# Designing a nanobody against Protein S100-A10: a notebook of changes

The target is Protein S100-A10, and the binder is a nanobody.

Target sequence: MPSQLEHAMETLMFTFHKYAGDKEHLAKEDLRALMDKEFPGFLENQRDPNALDRILRDVEQSRDGRVGFQGFFSLVAGLTIACN

Starting binder sequence: QVQLQESGGGLVQAGGSLRLSCAASGRTDSTNQMAWFRQTPGKEREFVAAINKSGDRTLYADSVKGRLTISRGNAKNTVSLQMNVLKPDDTAVYYCAAITLVGLEIKKYWGQGTQVTVSS

Co-folded model of the target and the binder:
Amino acid sequence: MPSQLEHAMETLMFTFHKYAGDKEHLAKEDLRALMDKEFPGFLENQRDPNALDRILRDVEQSRDGRVGFQGFFSLVAGLTIACN
Amino acid sequence: QVQLQESGGGLVQAGGSLRLSCAASGRTDSTNQMAWFRQTPGKEREFVAAINKSGDRTLYADSVKGRLTISRGNAKNTVSLQMNVLKPDDTAVYYCAAITLVGLEIKKYWGQGTQVTVSS
Repeated sequence: MPSQLEHAMETLMFTFHKYAGDKEHLAKEDLRALMDKEFPGFLENQRDPNALDRILRDVEQSRDGRVGFQGFFSLVAGLTIACN
Repeated sequence: QVQLQESGGGLVQAGGSLRLSCAASGRTDSTNQMAWFRQTPGKEREFVAAINKSGDRTLYADSVKGRLTISRGNAKNTVSLQMNVLKPDDTAVYYCAAITLVGLEIKKYWGQGTQVTVSS
């Protein structure tokens, strides 16, 4: 039986592809859709119209507005801490 | 590299069923997940469903949940999409994708697509 950690890793891959679409990265609007659906209310609760742009800058790997799978892991880690 | 070929598309009446298949060939040993996407003219491809390597875990888009079922074939290198209770909104080109992780970087391989048309 796969471990709970392996299931979590599979879920992260599934979620990434759900929002990345045909790309190998999340663009800004993909990240917005992911945040709104999976973490409802989070962006609004930041009380900062630039919250998404700040998150994007923290997790993009090449200053190109693109969040690869590795950057997505960084996002999840940050959100896990912030939402607990 | 991985080569993908979809089949099973066609014309069907609303409420009907179709089963799509995707055969993968080439270097398939590094493929972690496989997925189905679909695209209507003038729009980006949208996620439909994904299945893990072993075939026991899946994820579905909300719009297809309960009507479409992704599964692995008898050979590990095939995936199928059983499509039931089809609606005109399901009309699209359906693409199979093989997803691999190289290091921590995602690489996707795509098929050529198969047309599904659902008439009202």

Every structure, contact and outcome below comes from computational prediction; no binding has been measured in the laboratory.

## Trial 1: L59I

L59I swaps one aliphatic side chain for another of the same size in the binder's CDR2. Against the target, the predicted effect is close to nil. In the starting design, the first incumbent, Leu59 packs against the target's Phe14 and Lys18. Ile59 keeps Phe14 but loses Lys18. Both side chains are greasy and equal in size, which probably explains why so little changes. The incumbent stays, with Leu59.

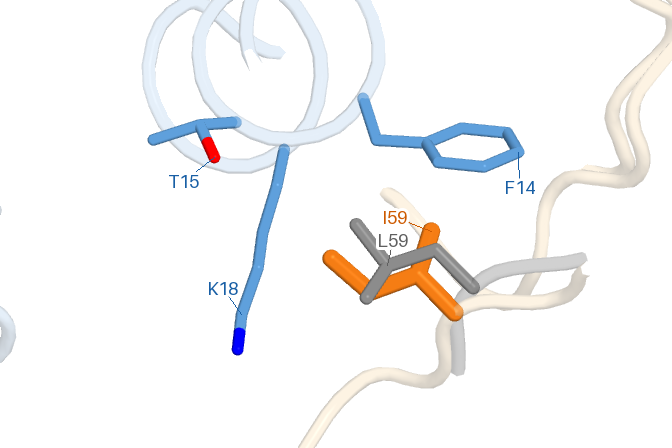
Close-up of L59I near target residues Phe14, Thr15 and Lys18, with the old side chain gray, the new one orange and the target blue. Here and below, any dashes link polar atoms that lie close in one sampled model; the text goes by what most predictions agree on, which may be fewer bonds.

## Trial 2: N52Y + L59F + I99F

This trial puts three aromatic rings into the binder, two in CDR2 and one in CDR3. Computationally, the binder carrying N52Y + L59F + I99F binds less favorably than the incumbent. Before the change, Asn52 hydrogen-bonds to the target's Glu10 and packs on it, Leu59 covers Phe14 and Lys18, and Ile99 rests on His17. The model gives no reliable placement for the new side chains, so their contacts cannot be read. One plausible cost is the loss of Asn52's polar partnership with Glu10, but the three changes cannot be separated. None is carried forward.

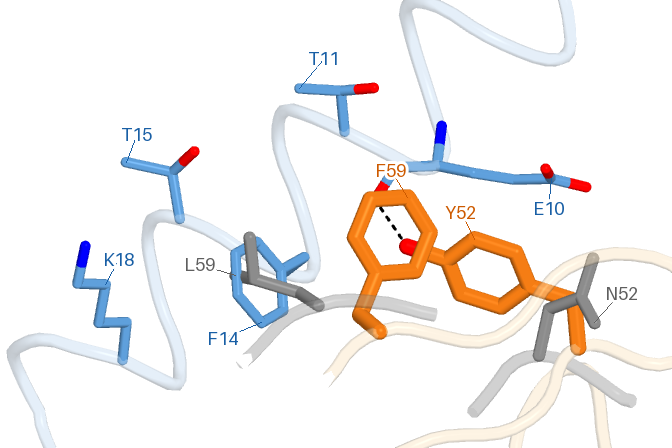
Close-up of L59F and N52Y near target residues Glu10, Thr11, Phe14, Thr15 and Lys18.

## Trial 3: Q33R + A50V

Q33R brings a positive charge into CDR1, and A50V slightly enlarges a small CDR2 side chain. Predicted binding to the target, given Q33R + A50V, drops. In the incumbent, Gln33 packs on the target's Met13 and Phe14, and Ala50 also touches Phe14. The model cannot place the altered binder with confidence. A charged arginine is perhaps a poor match for the greasy Met13 and Phe14, though the valine may share the blame. The incumbent keeps Gln33 and Ala50.

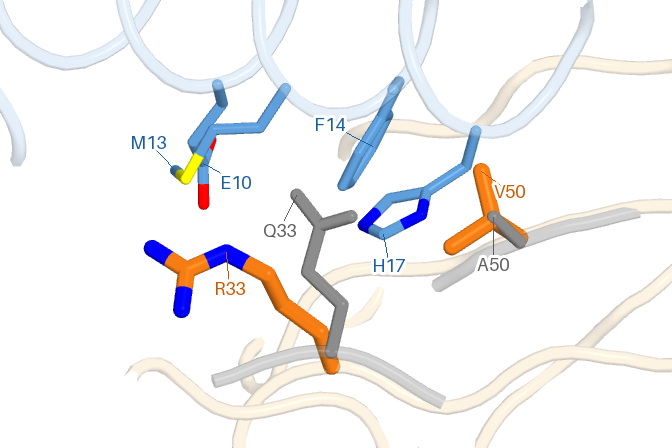
Close-up of Q33R and A50V near target residues Glu10, Met13, Phe14 and His17.

## Trial 4: R57N + L104W + K108R

One change falls in CDR2 and two in CDR3. Versus the incumbent, the R57N + L104W + K108R variant is probably much the stronger binder, by prediction. Arg57 had a salt bridge with the target's Glu10 and hydrogen bonds to Thr11 and the backbone of His7. Asn57 gives up the salt bridge but hydrogen-bonds to all three residues and also packs on Phe14.

Leu104 touched only Gln70; Trp104 reaches Phe69, Gln70 and Phe73. Arg108 keeps Lys108's hydrogen bonds to the backbone of Gly21 and Lys23 and adds one to His17. Elsewhere, the binder's Arg45 gains a salt bridge with Asp22. The larger aromatic surface of tryptophan likely suits the two phenylalanines, but the trial does not show which change matters most. All three are carried forward in a new incumbent.

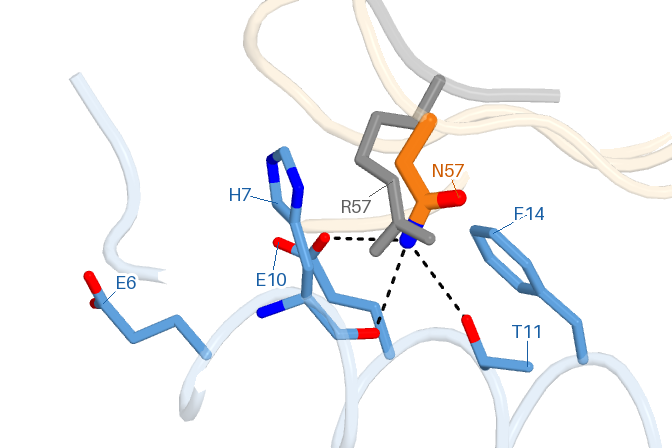
Close-up of R57N near target residues Glu6, His7, Glu10, Thr11 and Phe14.

## Trial 5: I106F

I106F replaces an aliphatic CDR3 side chain with an aromatic one. Against the target, the change is predicted to be unfavorable. Ile106 packs on the target's Phe16, His17 and Phe69. Phe106 keeps Phe69 and picks up Met13, but loses Phe16 and His17. Trp104 also lets go of Phe73, and Arg45 loses its salt bridge with Asp22. The ring is greasy enough for this patch, so the likelier problem is how it settles in this version of the binder. Ile106 stays.

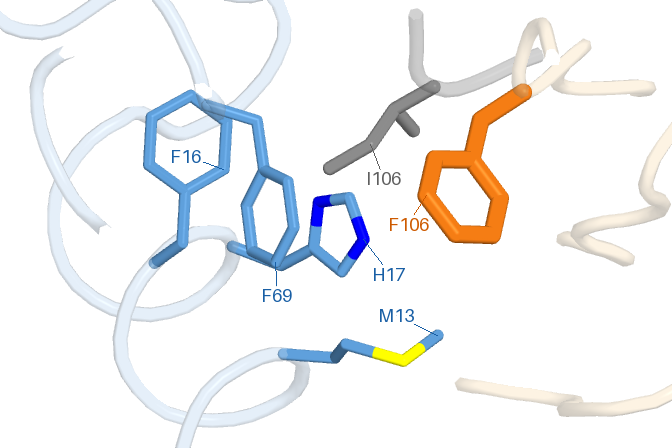
Close-up of I106F near target residues Met13, Phe16, His17 and Phe69.

## Trial 6: N57H

N57H puts an imidazole ring in place of the small CDR2 amide. Computationally, the binder carrying N57H binds less favorably than the incumbent. His57 still hydrogen-bonds to the target's His7, Glu10 and Thr11, and packs on those three and Phe14. Judged at this position alone, the contacts do not explain the result. The losses lie elsewhere: Arg45's salt bridge with Asp22, Ser54's packing on Pro2 and Asp56's hydrogen bond to His7. Perhaps the bulkier ring disturbs its surroundings. Asn57 is retained.

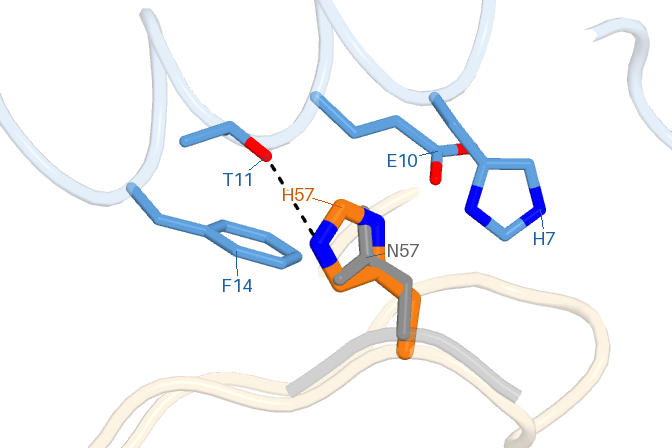
Close-up of N57H near target residues His7, Glu10, Thr11 and Phe14.

## Trial 7: I106L

I106L moves a branch point within a CDR3 side chain without altering its size. Predicted binding to the target, given I106L, drops. Leu106 holds on to Phe69 but loses the Phe16 and His17 contacts that Ile106 makes. The neighboring Trp104 also loses Phe69 and Phe73. Since greasiness is nearly unchanged, the difference in shape is the likely cause. The incumbent keeps Ile106.

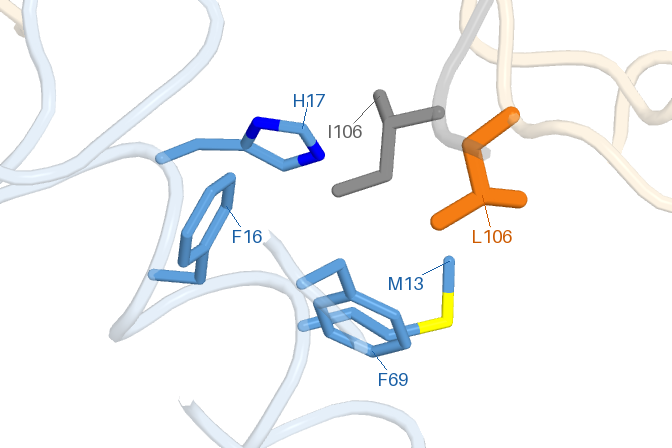
Close-up of I106L near target residues Met13, Phe16, His17 and Phe69.

## Trial 8: N57D

N57D exchanges the neutral CDR2 amide for a negatively charged acid of almost the same size. Versus the incumbent, the N57D variant is probably a far weaker binder, according to the model. Asn57 hydrogen-bonds to the target's Glu10 and Thr11 and to the backbone of His7. With Asp57, no dependable placement emerges. The obvious suspect is repulsion between Asp57 and the acidic Glu10. Asn57 remains.

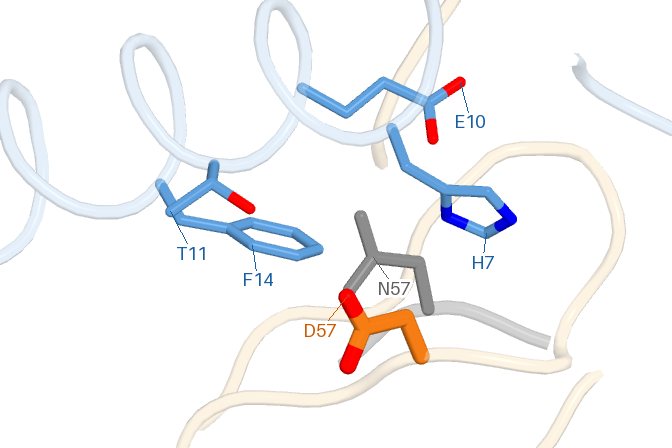
Close-up of N57D near target residues His7, Glu10, Thr11 and Phe14.

## Trial 9: D29F + S54Y

D29F changes a CDR1 residue with no steady target contact, and S54Y enlarges a CDR2 residue that packs on the target's Pro2. Against the target, the pair is predicted to be favorable. Phe29 still makes no steady contact, while Tyr54 stays on Pro2. Arg45's backbone gains a hydrogen bond to Asp22, though the binder's Glu44 and Glu105 now sit near the like-charged Asp22 and Glu24. A larger aromatic surface against proline may help, but the trial does not isolate either change. Both are carried forward in a new incumbent.

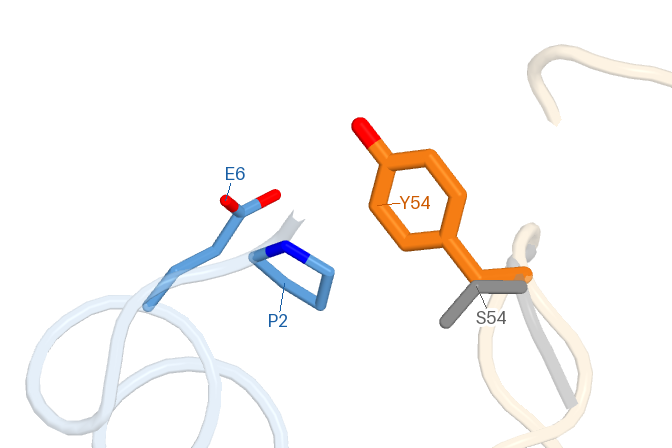
Close-up of S54Y near target residues Pro2 and Glu6.

## Trial 10: N52Q + R108T

N52Q lengthens a CDR2 amide, and R108T replaces a long, charged CDR3 side chain with a short, neutral one. Computationally, the binder carrying N52Q + R108T binds far less favorably than the incumbent. Asn52 hydrogen-bonds to the target's Glu10. Arg108 hydrogen-bonds to His17 and to the backbone of Gly21, Asp22 and Lys23. Neither replacement has a trustworthy modelled position. Threonine is probably too short to replace arginine's network, although N52Q may contribute to the loss. The incumbent is unchanged.

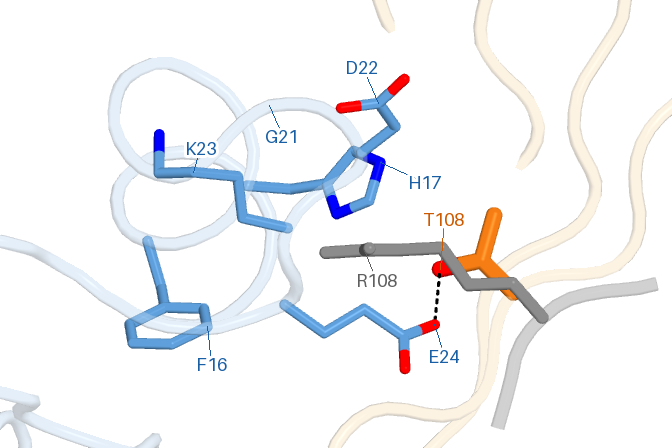
Close-up of R108T near target residues Phe16, His17, Gly21, Asp22, Lys23 and Glu24.

## Trial 11: N57I

N57I places a purely greasy side chain at the CDR2 position. Predicted binding to the target, given N57I, drops sharply. Isoleucine's side chain cannot form the hydrogen bonds that Asn57 makes to Glu10, Thr11 and the backbone of His7, and the model finds no firm pose for it. Losing that polar network is the likely reason. Asn57 stays.

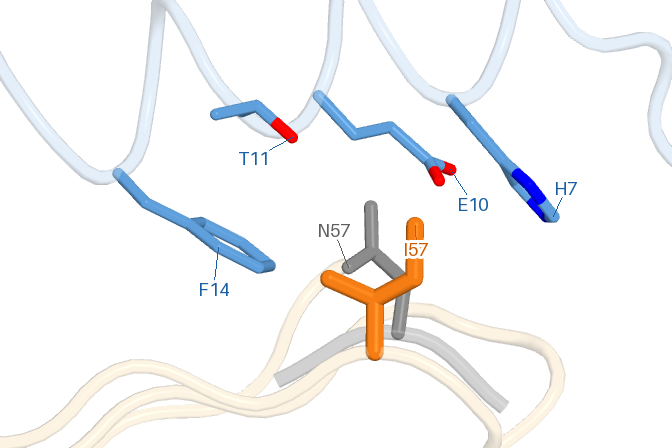
Close-up of N57I near target residues His7, Glu10, Thr11 and Phe14.

## Trial 12: I106F

I106F returns, now in a binder that carries Phe29 and Tyr54. Versus the incumbent, the I106F variant is probably the stronger binder, as modelled. Ile106 here packs on the target's Met13, Phe16, His17 and Phe69, and Phe106 keeps all four. In Trial 5 it lost two of its contacts. Gln33 also gains a hydrogen bond to His17, while Leu101 loses Met13. An aromatic ring appears to suit this greasy, aromatic patch when it can settle fully, which seems to depend on the rest of the binder. Phe106 is carried forward in a new incumbent.

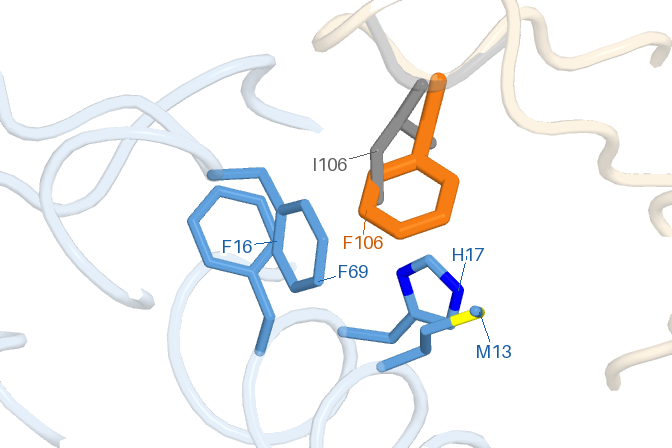
Close-up of I106F near target residues Met13, Phe16, His17 and Phe69.

## Trial 13: I99N

I99N replaces a greasy CDR3 side chain with a polar amide. Against the target, the change is predicted to be strongly unfavorable. Ile99 packs on the target's His17, whereas Asn99 has no confident modelled placement. Asparagine's polarity probably makes it a poor substitute for packing. Ile99 stays.

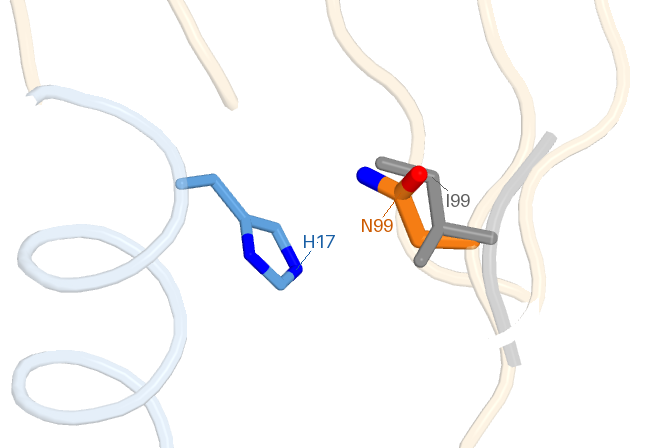
Close-up of I99N near target residue His17.

## Trial 14: I99T

I99T is a milder step toward polarity at the same CDR3 position. Computationally, the binder carrying I99T binds far less favorably than the incumbent. Thr99 still packs on His17, so that contact alone does not explain the fall. Elsewhere, Gln33 loses its hydrogen bond to His17 and Asp62 its salt bridge with Lys18. Threonine's smaller greasy surface may be part of the cause. Ile99 stays again.

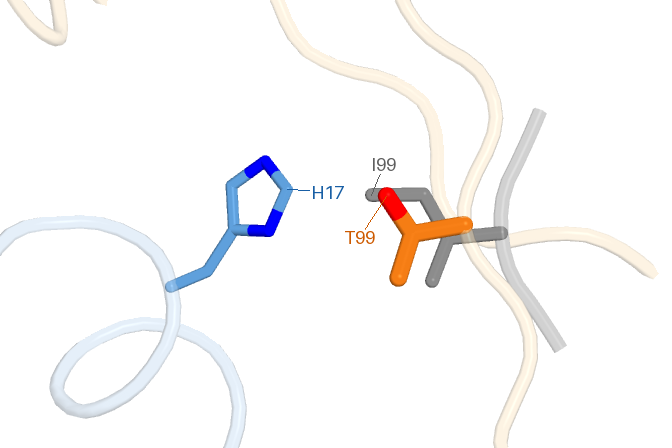
Close-up of I99T near target residue His17.

## Trial 15: L59I + I99T + W104Y

This trial combines one CDR2 change with two in CDR3. Predicted binding to the target, given L59I + I99T + W104Y, drops heavily. Trp104 covers the target's Phe69, Gln70 and Phe73, but none of the three replacements is placed reliably. I99T alone was already predicted to be very costly, so this result says little about Tyr104. The incumbent holds.

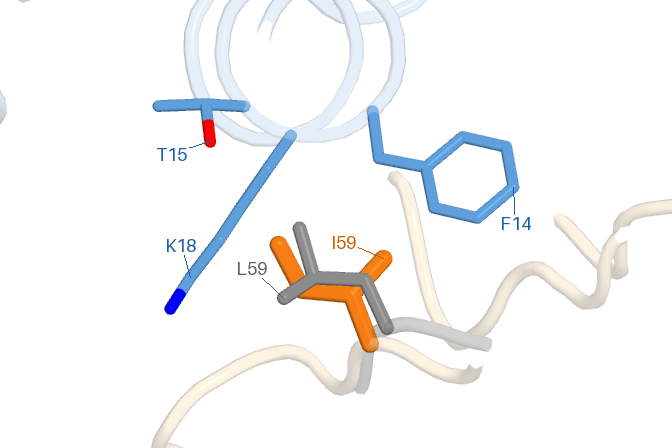
Close-up of L59I near target residues Phe14, Thr15 and Lys18.

## Trial 16: D56G + R108S

D56G removes a CDR2 side chain, and R108S shortens a CDR3 one. Versus the incumbent, the D56G + R108S variant is probably the weaker binder, by computation. Asp56 hydrogen-bonds to the target's His7 but sits near the like-charged Glu10; Gly56 has only marginal contact with His7. Ser108 trades arginine's several hydrogen bonds for one to Glu24. The smaller polar network is a likely cause, with the two contributions unresolved. Neither change is kept.

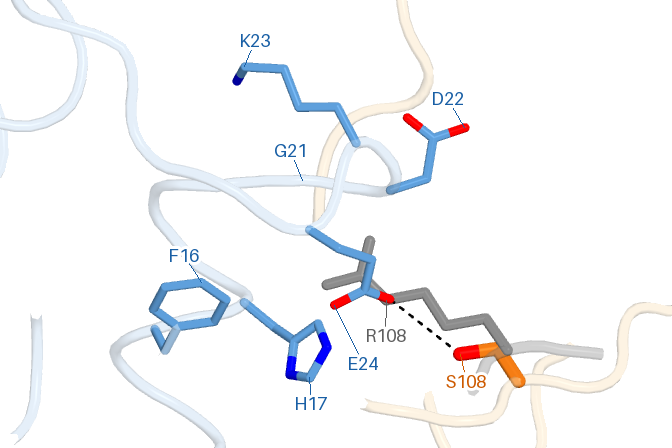
Close-up of R108S near target residues Phe16, His17, Gly21, Asp22, Lys23 and Glu24.

## Trial 17: W104L + F106L + R108Y

All three changes lie in CDR3. Against the target, the combination is predicted to be strongly unfavorable. Leu104 keeps only Gln70, losing Phe69 and Phe73. Leu106 loses His17 but retains Met13, Phe16 and Phe69. Tyr108 still hydrogen-bonds to His17, but not to the backbone of Gly21, Asp22 and Lys23. Less aromatic surface and fewer polar contacts probably both count, in unknown shares. The incumbent remains.

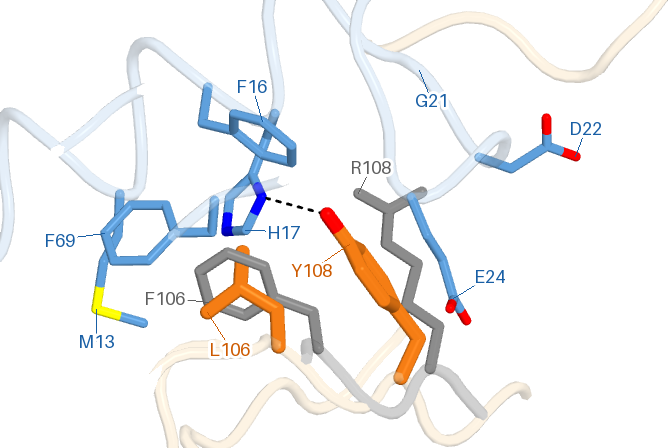
Close-up of F106L and R108Y near target residues Met13, Phe16, His17, Gly21, Asp22, Glu24 and Phe69.

## The final design

The best design is the incumbent from Trial 12, carrying D29F + S54Y + R57N + L104W + I106F + K108R. It is predicted to bind far more strongly than the starting design.

Final binder sequence: QVQLQESGGGLVQAGGSLRLSCAASGRTFSTNQMAWFRQTPGKEREFVAAINKYGDNTLYADSVKGRLTISRGNAKNTVSLQMNVLKPDDTAVYYCAAITLVGWEFKRYWGQGTQVTVSS

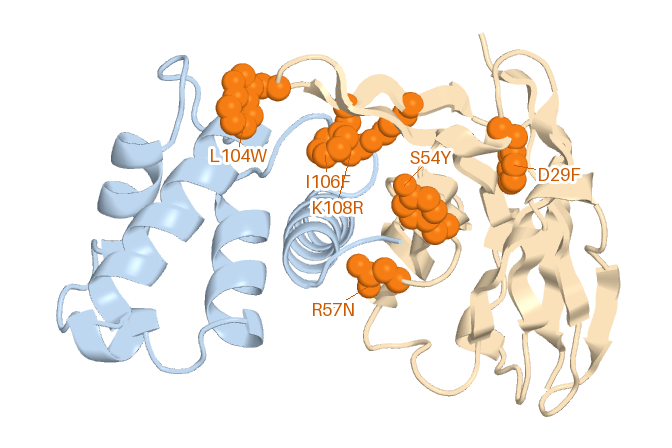
The whole final complex, with the target pale blue, the binder pale orange and the side chains that differ from the start shown as orange spheres.

## What this target wants from a binder

The predictions favor a greasy, largely aromatic CDR3 against the target's Met13, Phe16, His17, Phe69 and Phe73. Position 106 suits phenylalanine, but only in the later background; leucine lost ground there when tested alone. Position 99 favors isoleucine, and even the modest step to threonine is costly. Tryptophan at 104 looks valuable, though it was never tested by itself.

Beside that patch, the predictions favor polar side chains that fit closely. Position 57 has the clearest lesson: a small, neutral asparagine near Glu10, Thr11 and His7 outperforms histidine, aspartate and isoleucine. Asn52, which also bonds to Glu10, seems worth keeping, but it was changed only alongside other residues. The same caution applies to Arg108, whose long, charged side chain reaches the backbone of Gly21, Asp22 and Lys23; threonine, serine and tyrosine all appeared there in weaker combinations.

Position 59 tolerates either leucine or isoleucine against Phe14, and a tyrosine at 54 may help against Pro2. What the predictions advise against is added negative charge near Glu10, polar replacements at position 99, and the loss of hydrogen-bonding ability at position 57.